The binder covered a largely helical surface of an ASCH domain-containing protein from an unclassified Leptolyngbya, where nonpolar side chains lie among charged ones. Every structure and binding outcome described here was predicted by computation, and none was measured.

Target sequence: MKIITLHQPWASLIALGLKGYETRHWSTDYRGELLIHAAKTKATVETMAVFWNALVLAGVDRNQFLAFDSSDKAGRDVHPLHPQHTYGQIIAASNLTGCLKMTDRLIQEQTELERSVGFWEVGRFALRLDDVRPLPSPIPFKSRQGKLLDASGEIIGQLGRTV

Starting minibinder, 81 residues: MEELEKLLKNPKVRSLFAKVREDGRVTVVFILETNPRSSKQVVVEMSIEELIELIEKFEENGGSVEIIELEDNFLFIRLKR

Here is the predicted structure of the unmutated complex.
């Protein structure tokens, strides 16, 4: 079981089901369970514009997203997958089912939404993520340098309690 | 900047996002619809008055806008040609 770290808002976009491929300049032979970890780096105005553009393209209801429970707008409860709730945490599990080298044809086949939330360029790699599910209880995690990191027995144990 | 008027005339620019900062400056993110390989952004700092002028110029050229507040002081501005 591996862990991949993304900057926000891309980790949240995966967890919300709005980003089906993670795009990287490297490839991997790993297939199987892949945990989605949000980096501690705070999202910026320009990266939050990517987030909201994706929600707009997907037709996500802004009011339901910004008013997630019974709180009024003055005390707004924001969706738990809004990047502000997620920094430094494992927020979703997925299944890494493919690693595709990008070609002009592959890029052309992507939706406007998918292209807007990835870096699509010939020669890069698209990691296909299936069966994405948000964790009911996000798991704090300190990342380190590496492409894919091994999940510790402690993390695996925490996932077993949330299943 | 002079580049802002050029962006307004580009039909691939369909929307922008604007964050109004506490100091009264505005960070504007232009969303470009590029070739099928990627979307691109252009990020510009400006005054509120400059943003209003930019919108007015777009409307003078036959466009219309829809403005939606997404979060506190974070606006989505859809451009319709």
């Amino acid at each position: 079981m591996k862990i991949i770290t993304l900057h926000q808002p891309w980790a949240s976009l995966i967890a919300l089901g709005l980003k089906g491929y993670e795009t990287r300049h490297w490839s991997t032979d790993y297939r199987g369970e892949l945990l989605i970890h949000a980096a501690k780096t705070k999202a910026t105005v320009e990266t939050m514009a990517v987030f909201w553009n994706a929600l707009v393209l997907a037709g996500v209801d802004r009011n339901q997203f910004l008013a997630f429970d019974s709180s009024d707008k003055a005390g707004r409860d924001v969706h738990p997958l809004h990047p502000q709730h997620t920094y430094g945490q494992i927020i979703a599990a997925s299944n890494l089912t493919g690693c595709l080298k990008m070609t002009d044809r592959l890029i052309q086949e992507q939706t406007e939404l998918e292209r807007s939330v990835g870096f699509w360029e010939v020669g890069r790699f698209a990691l296909r993520l299936d069966d994405v599910r948000p964790l009911p209880s996000p798991i704090p995690f300190k990342s380190r340098q590496g492409k894919l990191l091994d999940a510790s027995g402690e993390i695996i144990g925490q996932l077993g309690r949330t299943v | 900047m002079e580049e802002l008027e050029k962006l307004l005339k580009n039909p691939k620019v369909r929307s922008l996002f604007a964050k109004v900062r506490e100091d009264g400056r505005v960070t504007v993110v232009f969303i470009l619809e590029t070739n099928p390989r990627s979307s691109k952004q252009v990020v510009v700092e400006m005054s509120i008055e400059e943003l209003i002028e930019l919108i007015e110029k777009f409307e003078e050229n036959g466009g219309s806008v829809e403005i939606i507040e997404l979060e506190d002081n974070f606006l989505f501005i859809r451009l319709k040609r």

At the start, the binder laid its sheet across target V45, E46, M48, A49, W52, N53 and V56, with three phenylalanines, F17, F74 and F76, supplying much of the packing. Its fourth strand reached target R62 and H82, while a loop approached a second patch around target D104, I107 and R115. Each candidate was made from, and compared with, the best design so far, called the parent sequence.

## Candidate 1: R21→L + E71→Q

Binder R21, on the first strand, had no steady target contact, whereas E71, on the fourth, packed against target W52 and hydrogen-bonded to H82. Computed binding went down sharply, and no reliable pose emerged. Removing the charge beside H82 may have hurt, but the two replacements could not be separated.

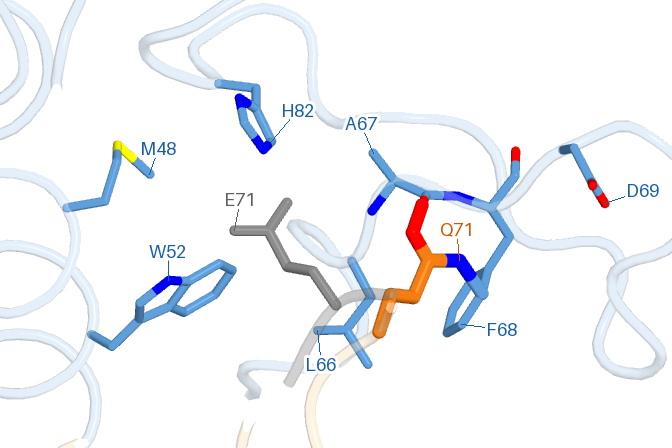
Binder E71→Q near target W52, L66 and H82, with the old side chain gray, the new one orange and target residues blue. Each close-up shows one of several predicted models, with close polar atoms joined by dashes; the description keeps to bonds found in a majority of the models.

## Candidate 2: S15→A + P36→G

On the binder's first strand, S15 grazed target N53, and in the loop the backbone of P36 hydrogen-bonded to target R115. Predicted affinity increased, and both replacements entered the parent sequence. A15 still grazed N53, while G36 only brushed target I107, Q108 and R115. Binder S38 gained a hydrogen bond to the backbone of target W120. Glycine may have freed the loop to settle differently, although the alanine could equally have contributed.

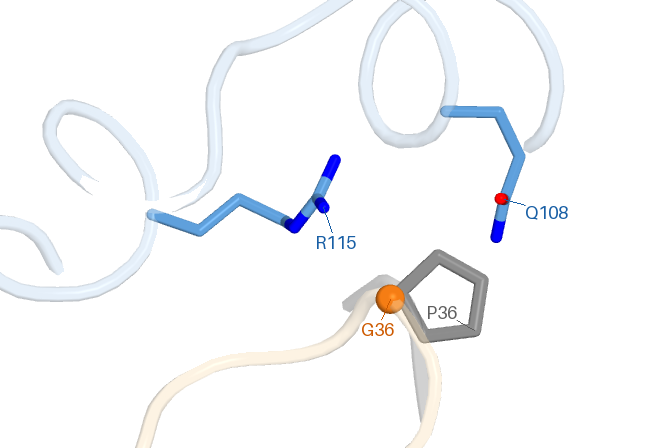
Binder P36→G with target Q108 and R115.

## Candidate 3: I67→A

I67 sat on the binder's fourth strand without a lasting target contact. Trimming it left computed binding essentially unchanged, and the parent sequence was kept. A67 also stayed clear of the target. Among small changes elsewhere, binder Q41 traded its hydrogen bond to the target E46 backbone for packing against E46 and V50. The interface apparently had little need of bulk at position 67.

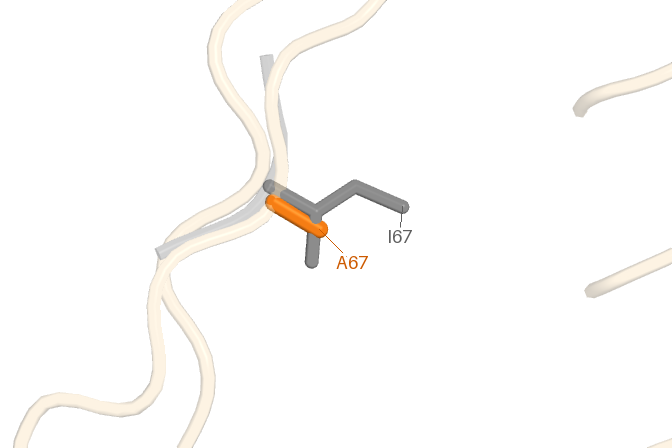
Binder I67→A, with no target residue near enough to draw.

## Candidate 4: G36→Q

The binder's loop glycine lay lightly against target I107, Q108 and R115. With glutamine there, predicted affinity decreased greatly. The pose shifted, Q36 merely skimmed target D104 and W120, and binder R37 lost its salt bridge to D104. Binder E71 also stopped packing against target H82. Since both proline and glycine had been accommodated, the loop may have lacked room for a long side chain.

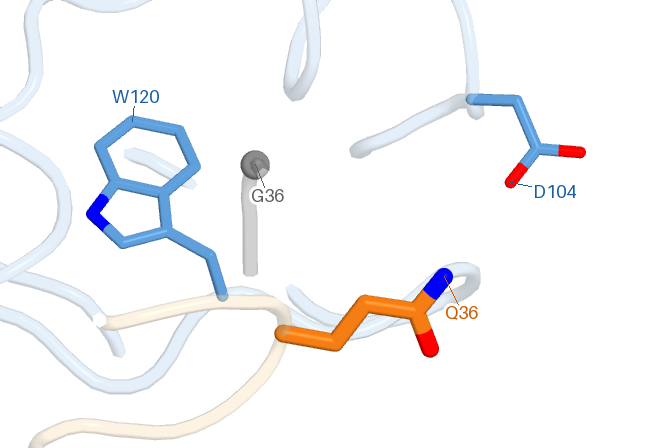
Binder G36→Q near target D104 and W120, with the old binder laid onto the new pose.

## Candidate 5: E69→A + F74→M

Binder E69, on the fourth strand, hydrogen-bonded through its backbone to target R62, and F74, on the fifth, rested against target V45, M48, A49 and W52. Computed binding went far down, leaving no dependable model of the complex. Alanine can make the same backbone bond, so exchanging a broad, rigid ring for flexible methionine was a plausible cause, though neither replacement was tested alone.

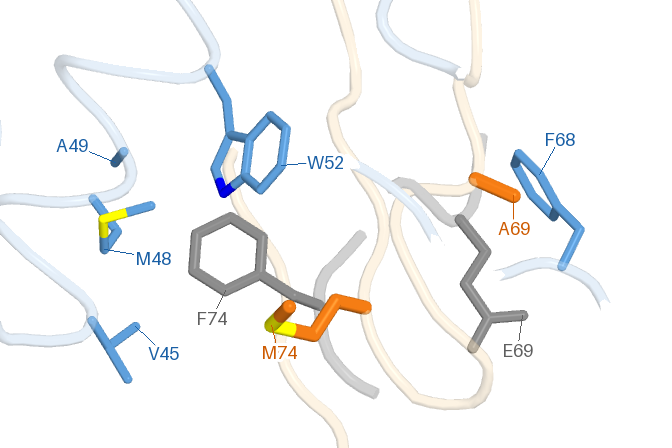
Binder F74→M + E69→A with target V45, M48, A49, W52 and F68.

## Candidate 6: R21→Y + T34→S

Neither R21 on the binder's first strand nor T34 in its loop touched the target consistently. The pair increased predicted affinity and was carried forward. Y21 made glancing contact with target V45, and S34 packed against target R115. Losing threonine's methyl group may have let the loop approach more closely, and tyrosine may have extended the nonpolar face, but their shares remained unresolved.

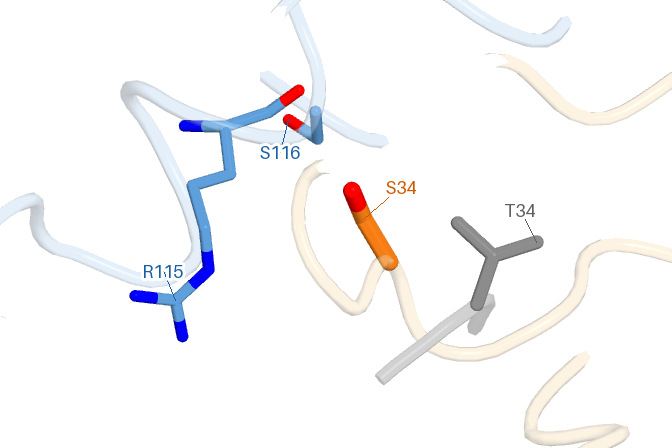
Binder T34→S near target R115 and S116, with the old binder laid onto the new pose.

## Candidate 7: A15→S

This replacement restored the original serine on the binder's first strand, where A15 now had no steady contact. Computed binding went down steeply. S15 brushed target N53, and although binder F74 gained packing against target V45, the backbone bond from binder E69 to target R62 disappeared. The result suggested that alanine had mattered in candidate 2, perhaps because a hydroxyl here is partly shielded from water without finding a good partner.

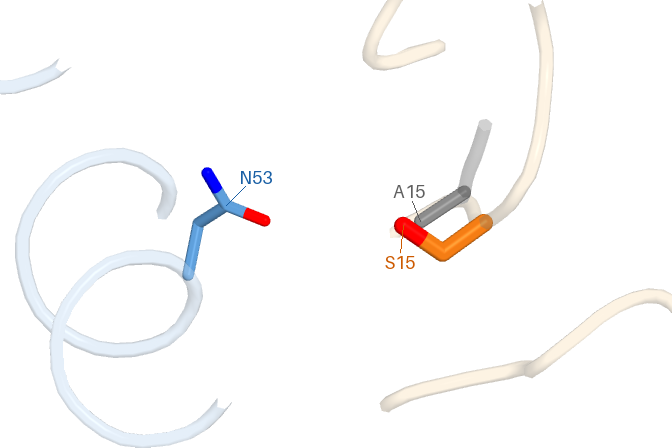
Binder A15→S with target N53.

## Candidate 8: E69→D

Binder E69, whose backbone bonded to target R62, was shortened by one methylene with its charge preserved. Predicted affinity decreased. D69 kept that bond and binder F74 gained contact with target V45, but binder E71 lost a hydrogen bond to target W52. Aspartate generally suits strands less well than glutamate and may have unsettled this stretch.

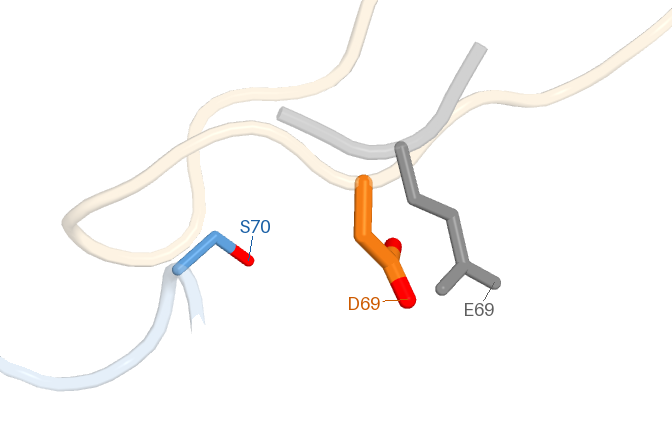
Binder E69→D with target S70.

## Candidate 9: I52→K

I52 belonged to the binder's second helix and made no persistent target contact. Lysine sent computed binding down. K52 did not engage the target either, and the gains elsewhere, including a backbone hydrogen bond from binder L70 to target R62, did not explain the decline. A charge in place of isoleucine may have disturbed the binder's own packing.

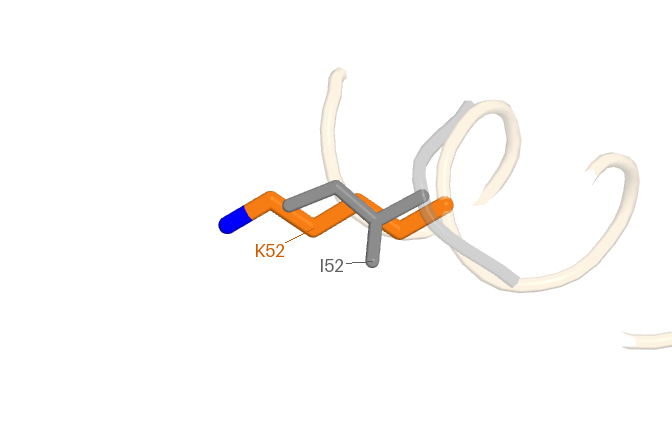
Binder I52→K, with no target residue within drawing range.

## Candidate 10: E71→F + N73→D

Binder E71 both packed against and hydrogen-bonded to target W52 and H82, while N73, in the adjoining binder loop, had no regular partner on the target. A large decrease in predicted affinity followed. F71 instead lay against target D69 and bonded to it through the backbone, and binder E69 lost its bond to target R62. A phenyl ring cannot reproduce glutamate's hydrogen bonds, which offered a likely explanation, though this pair alone could not establish it.

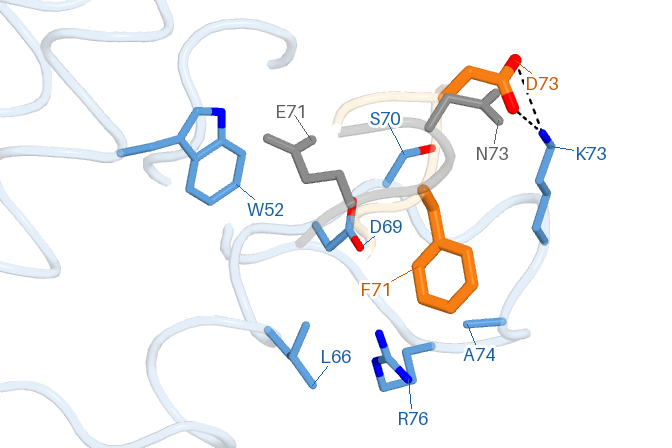
Binder E71→F + N73→D with target residues including W52, L66, D69 and K73.

## Candidate 11: E33→K + S38→G

In the binder's loop, E33 just reached target E112, and S38 packed against target F119. Computed binding went down. K33 found no steady partner, although binder G38 and G36 formed backbone-to-backbone hydrogen bonds with target G118 and W120, respectively. Binder R37 added packing against target F119 and a salt bridge with E121. These gains did not account for the outcome; another glycine may have made the loop costlier to order.

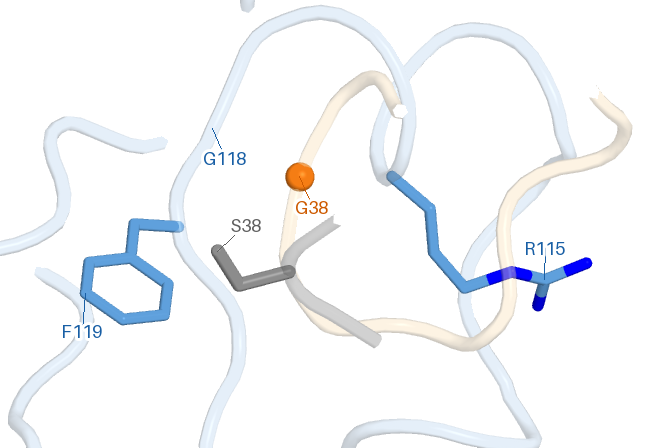
Binder S38→G near target R115, G118 and F119, with the old binder laid onto the new pose.

## Candidate 12: N73→D

Binder loop residue N73, still without steady target contact, was now replaced alone. Predicted affinity increased, and D73 joined the parent sequence. It made no steady contact itself, but the backbone of binder S34 gained a hydrogen bond to target E112, and binder F76 gained packing against target W52. The benefit was probably indirect, through turn geometry or charge. It also pointed to E71→F as the damaging part of candidate 10.

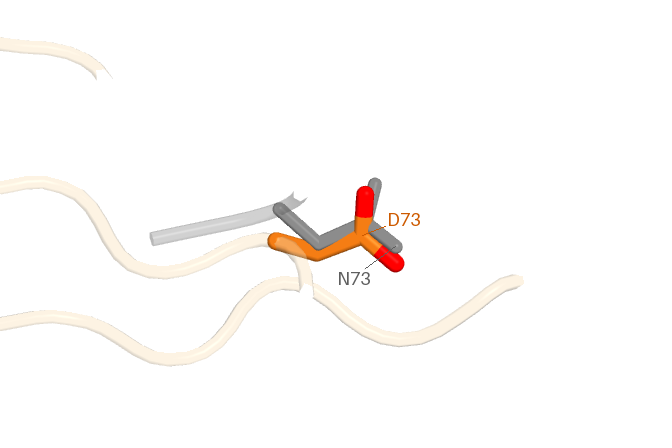
Binder N73→D, with no target residue close enough to show.

## Candidate 13: K19→L + V43→F

K19, on the binder's first strand, leaned on target V45, and V43, on its third, met target E46. Computed binding went down heavily, and the binder could not be placed with confidence. Phenylalanine may have crowded E46, or leucine may have lacked lysine's reach and charge; either could have been responsible.

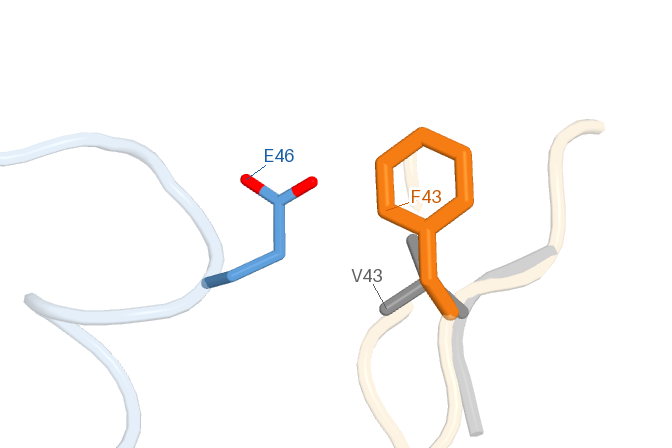
Binder V43→F near target E46, with the variant laid onto the earlier design's pose.

## Candidate 14: F76→W + R78→L

On the binder's fifth strand, F76 covered target W52, N53 and V56, while R78 grazed V56. Predicted affinity decreased markedly. In a shifted pose, W76 retained only V56, and L78 had no steady contact. Binder S34 lost its hold on target E112 and R115, and new contacts, including a salt bridge from binder E66 to target R62, did not compensate. The larger ring may have displaced the sheet, though losing the arginine could also have mattered.

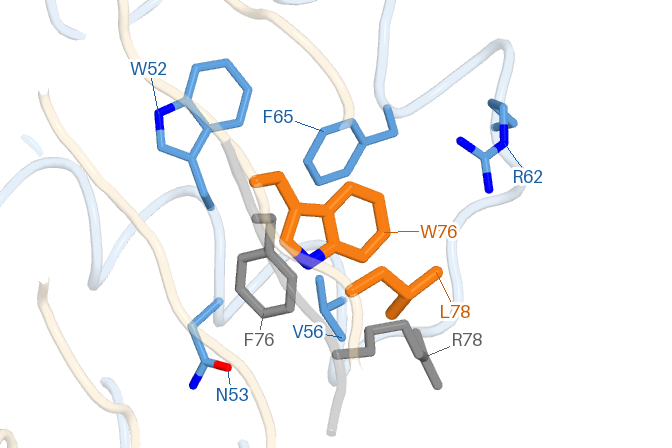
Binder F76→W + R78→L with target W52, N53, V56, R62 and F65.

## Candidate 15: R78→W

Here only binder R78, in light contact with target V56, was replaced. Computed binding went down by a wide margin. W78 packed against V56, but binder V29 lost its packing against target E46, and binder Q41 and E71 lost their hydrogen bonds to target E46 and W52, respectively. Both candidates with a nonpolar residue at position 78 fared poorly, suggesting that this edge preferred a flexible, charged side chain.

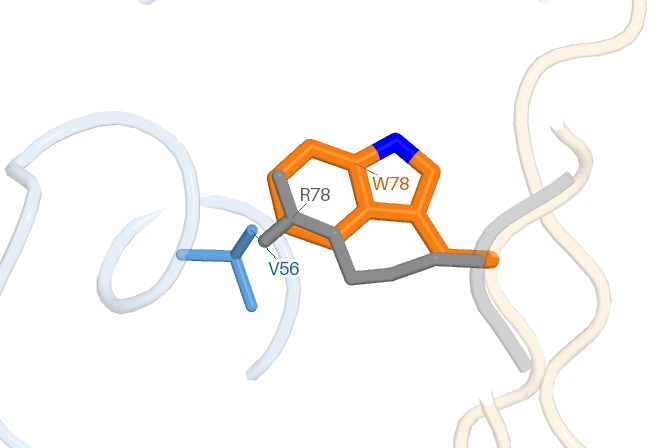
Binder R78→W with target V56.

## Candidate 16: F17→Y

F17, on the binder's first strand, nestled among target V45, M48, A49 and W52. Adding a hydroxyl to its ring greatly decreased predicted affinity, and no trustworthy pose was found. This nonpolar patch probably offered the hydroxyl neither space nor a hydrogen-bond partner.

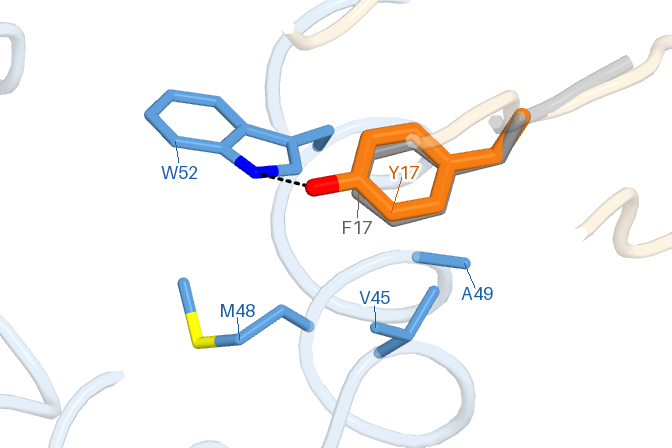
Binder F17→Y with target V45, M48, A49 and W52.

## Candidate 17: F17→L + L70→I

Binder F17 occupied that same patch, and L70, on the fourth strand, packed against target W52 and R62. Computed binding went down strongly. L17 kept target A49 and W52 but lost V45 and M48, while I70 kept W52 and exchanged R62 for target F65. Hydrogen bonds from binder Q41, E69 and E71 to target E46, R62 and W52 also vanished. Leucine may have underfilled the patch, and branching near the backbone at position 70 may have repositioned the strand, but the effects were not separated.

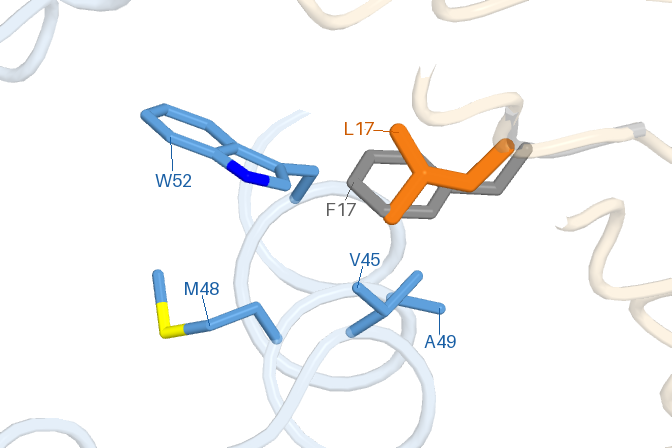
Binder F17→L with target V45, M48, A49 and W52.

## The resulting design

Candidate 12 was the best overall, carrying S15→A + R21→Y + T34→S + P36→G + N73→D. Its predicted affinity had increased greatly over the start, and its interface was modelled with confidence.

Final sequence: MEELEKLLKNPKVRALFAKVYEDGRVTVVFILESNGRSSKQVVVEMSIEELIELIEKFEENGGSVEIIELEDDFLFIRLKR

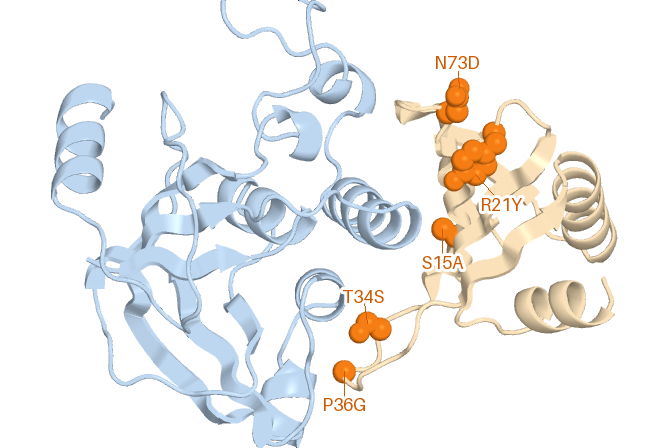
The whole final complex, with the target pale blue, the binder pale orange and side chains that differ from the start as orange spheres.

## What the predictions favored

The predictions favored keeping the binder's aromatic center, F17, F74 and F76, over the target helix from V45 to V56, supported by binder K19, T27, V29, I31 and V43. Position 17 did best as phenylalanine. On the fourth strand, they favored aliphatic I68 and L70 against target R62, glutamate over aspartate at 69, and E71 hydrogen-bonding to target W52 and H82. Binder Q41 supplied another polar anchor at the target E46 backbone.

Computed gains came from around that center: alanine at binder position 15, aspartate at 73 and, within paired replacements, tyrosine at 21 and small loop residues at 34 and 36. The predictions disfavored hydroxyls at binder positions 15 and 17, glutamine at 36, lysine at 52, and bulky nonpolar residues at 71 and 78. New local contacts generally did not pay when the established hydrogen bonds to target W52 or R62 were lost.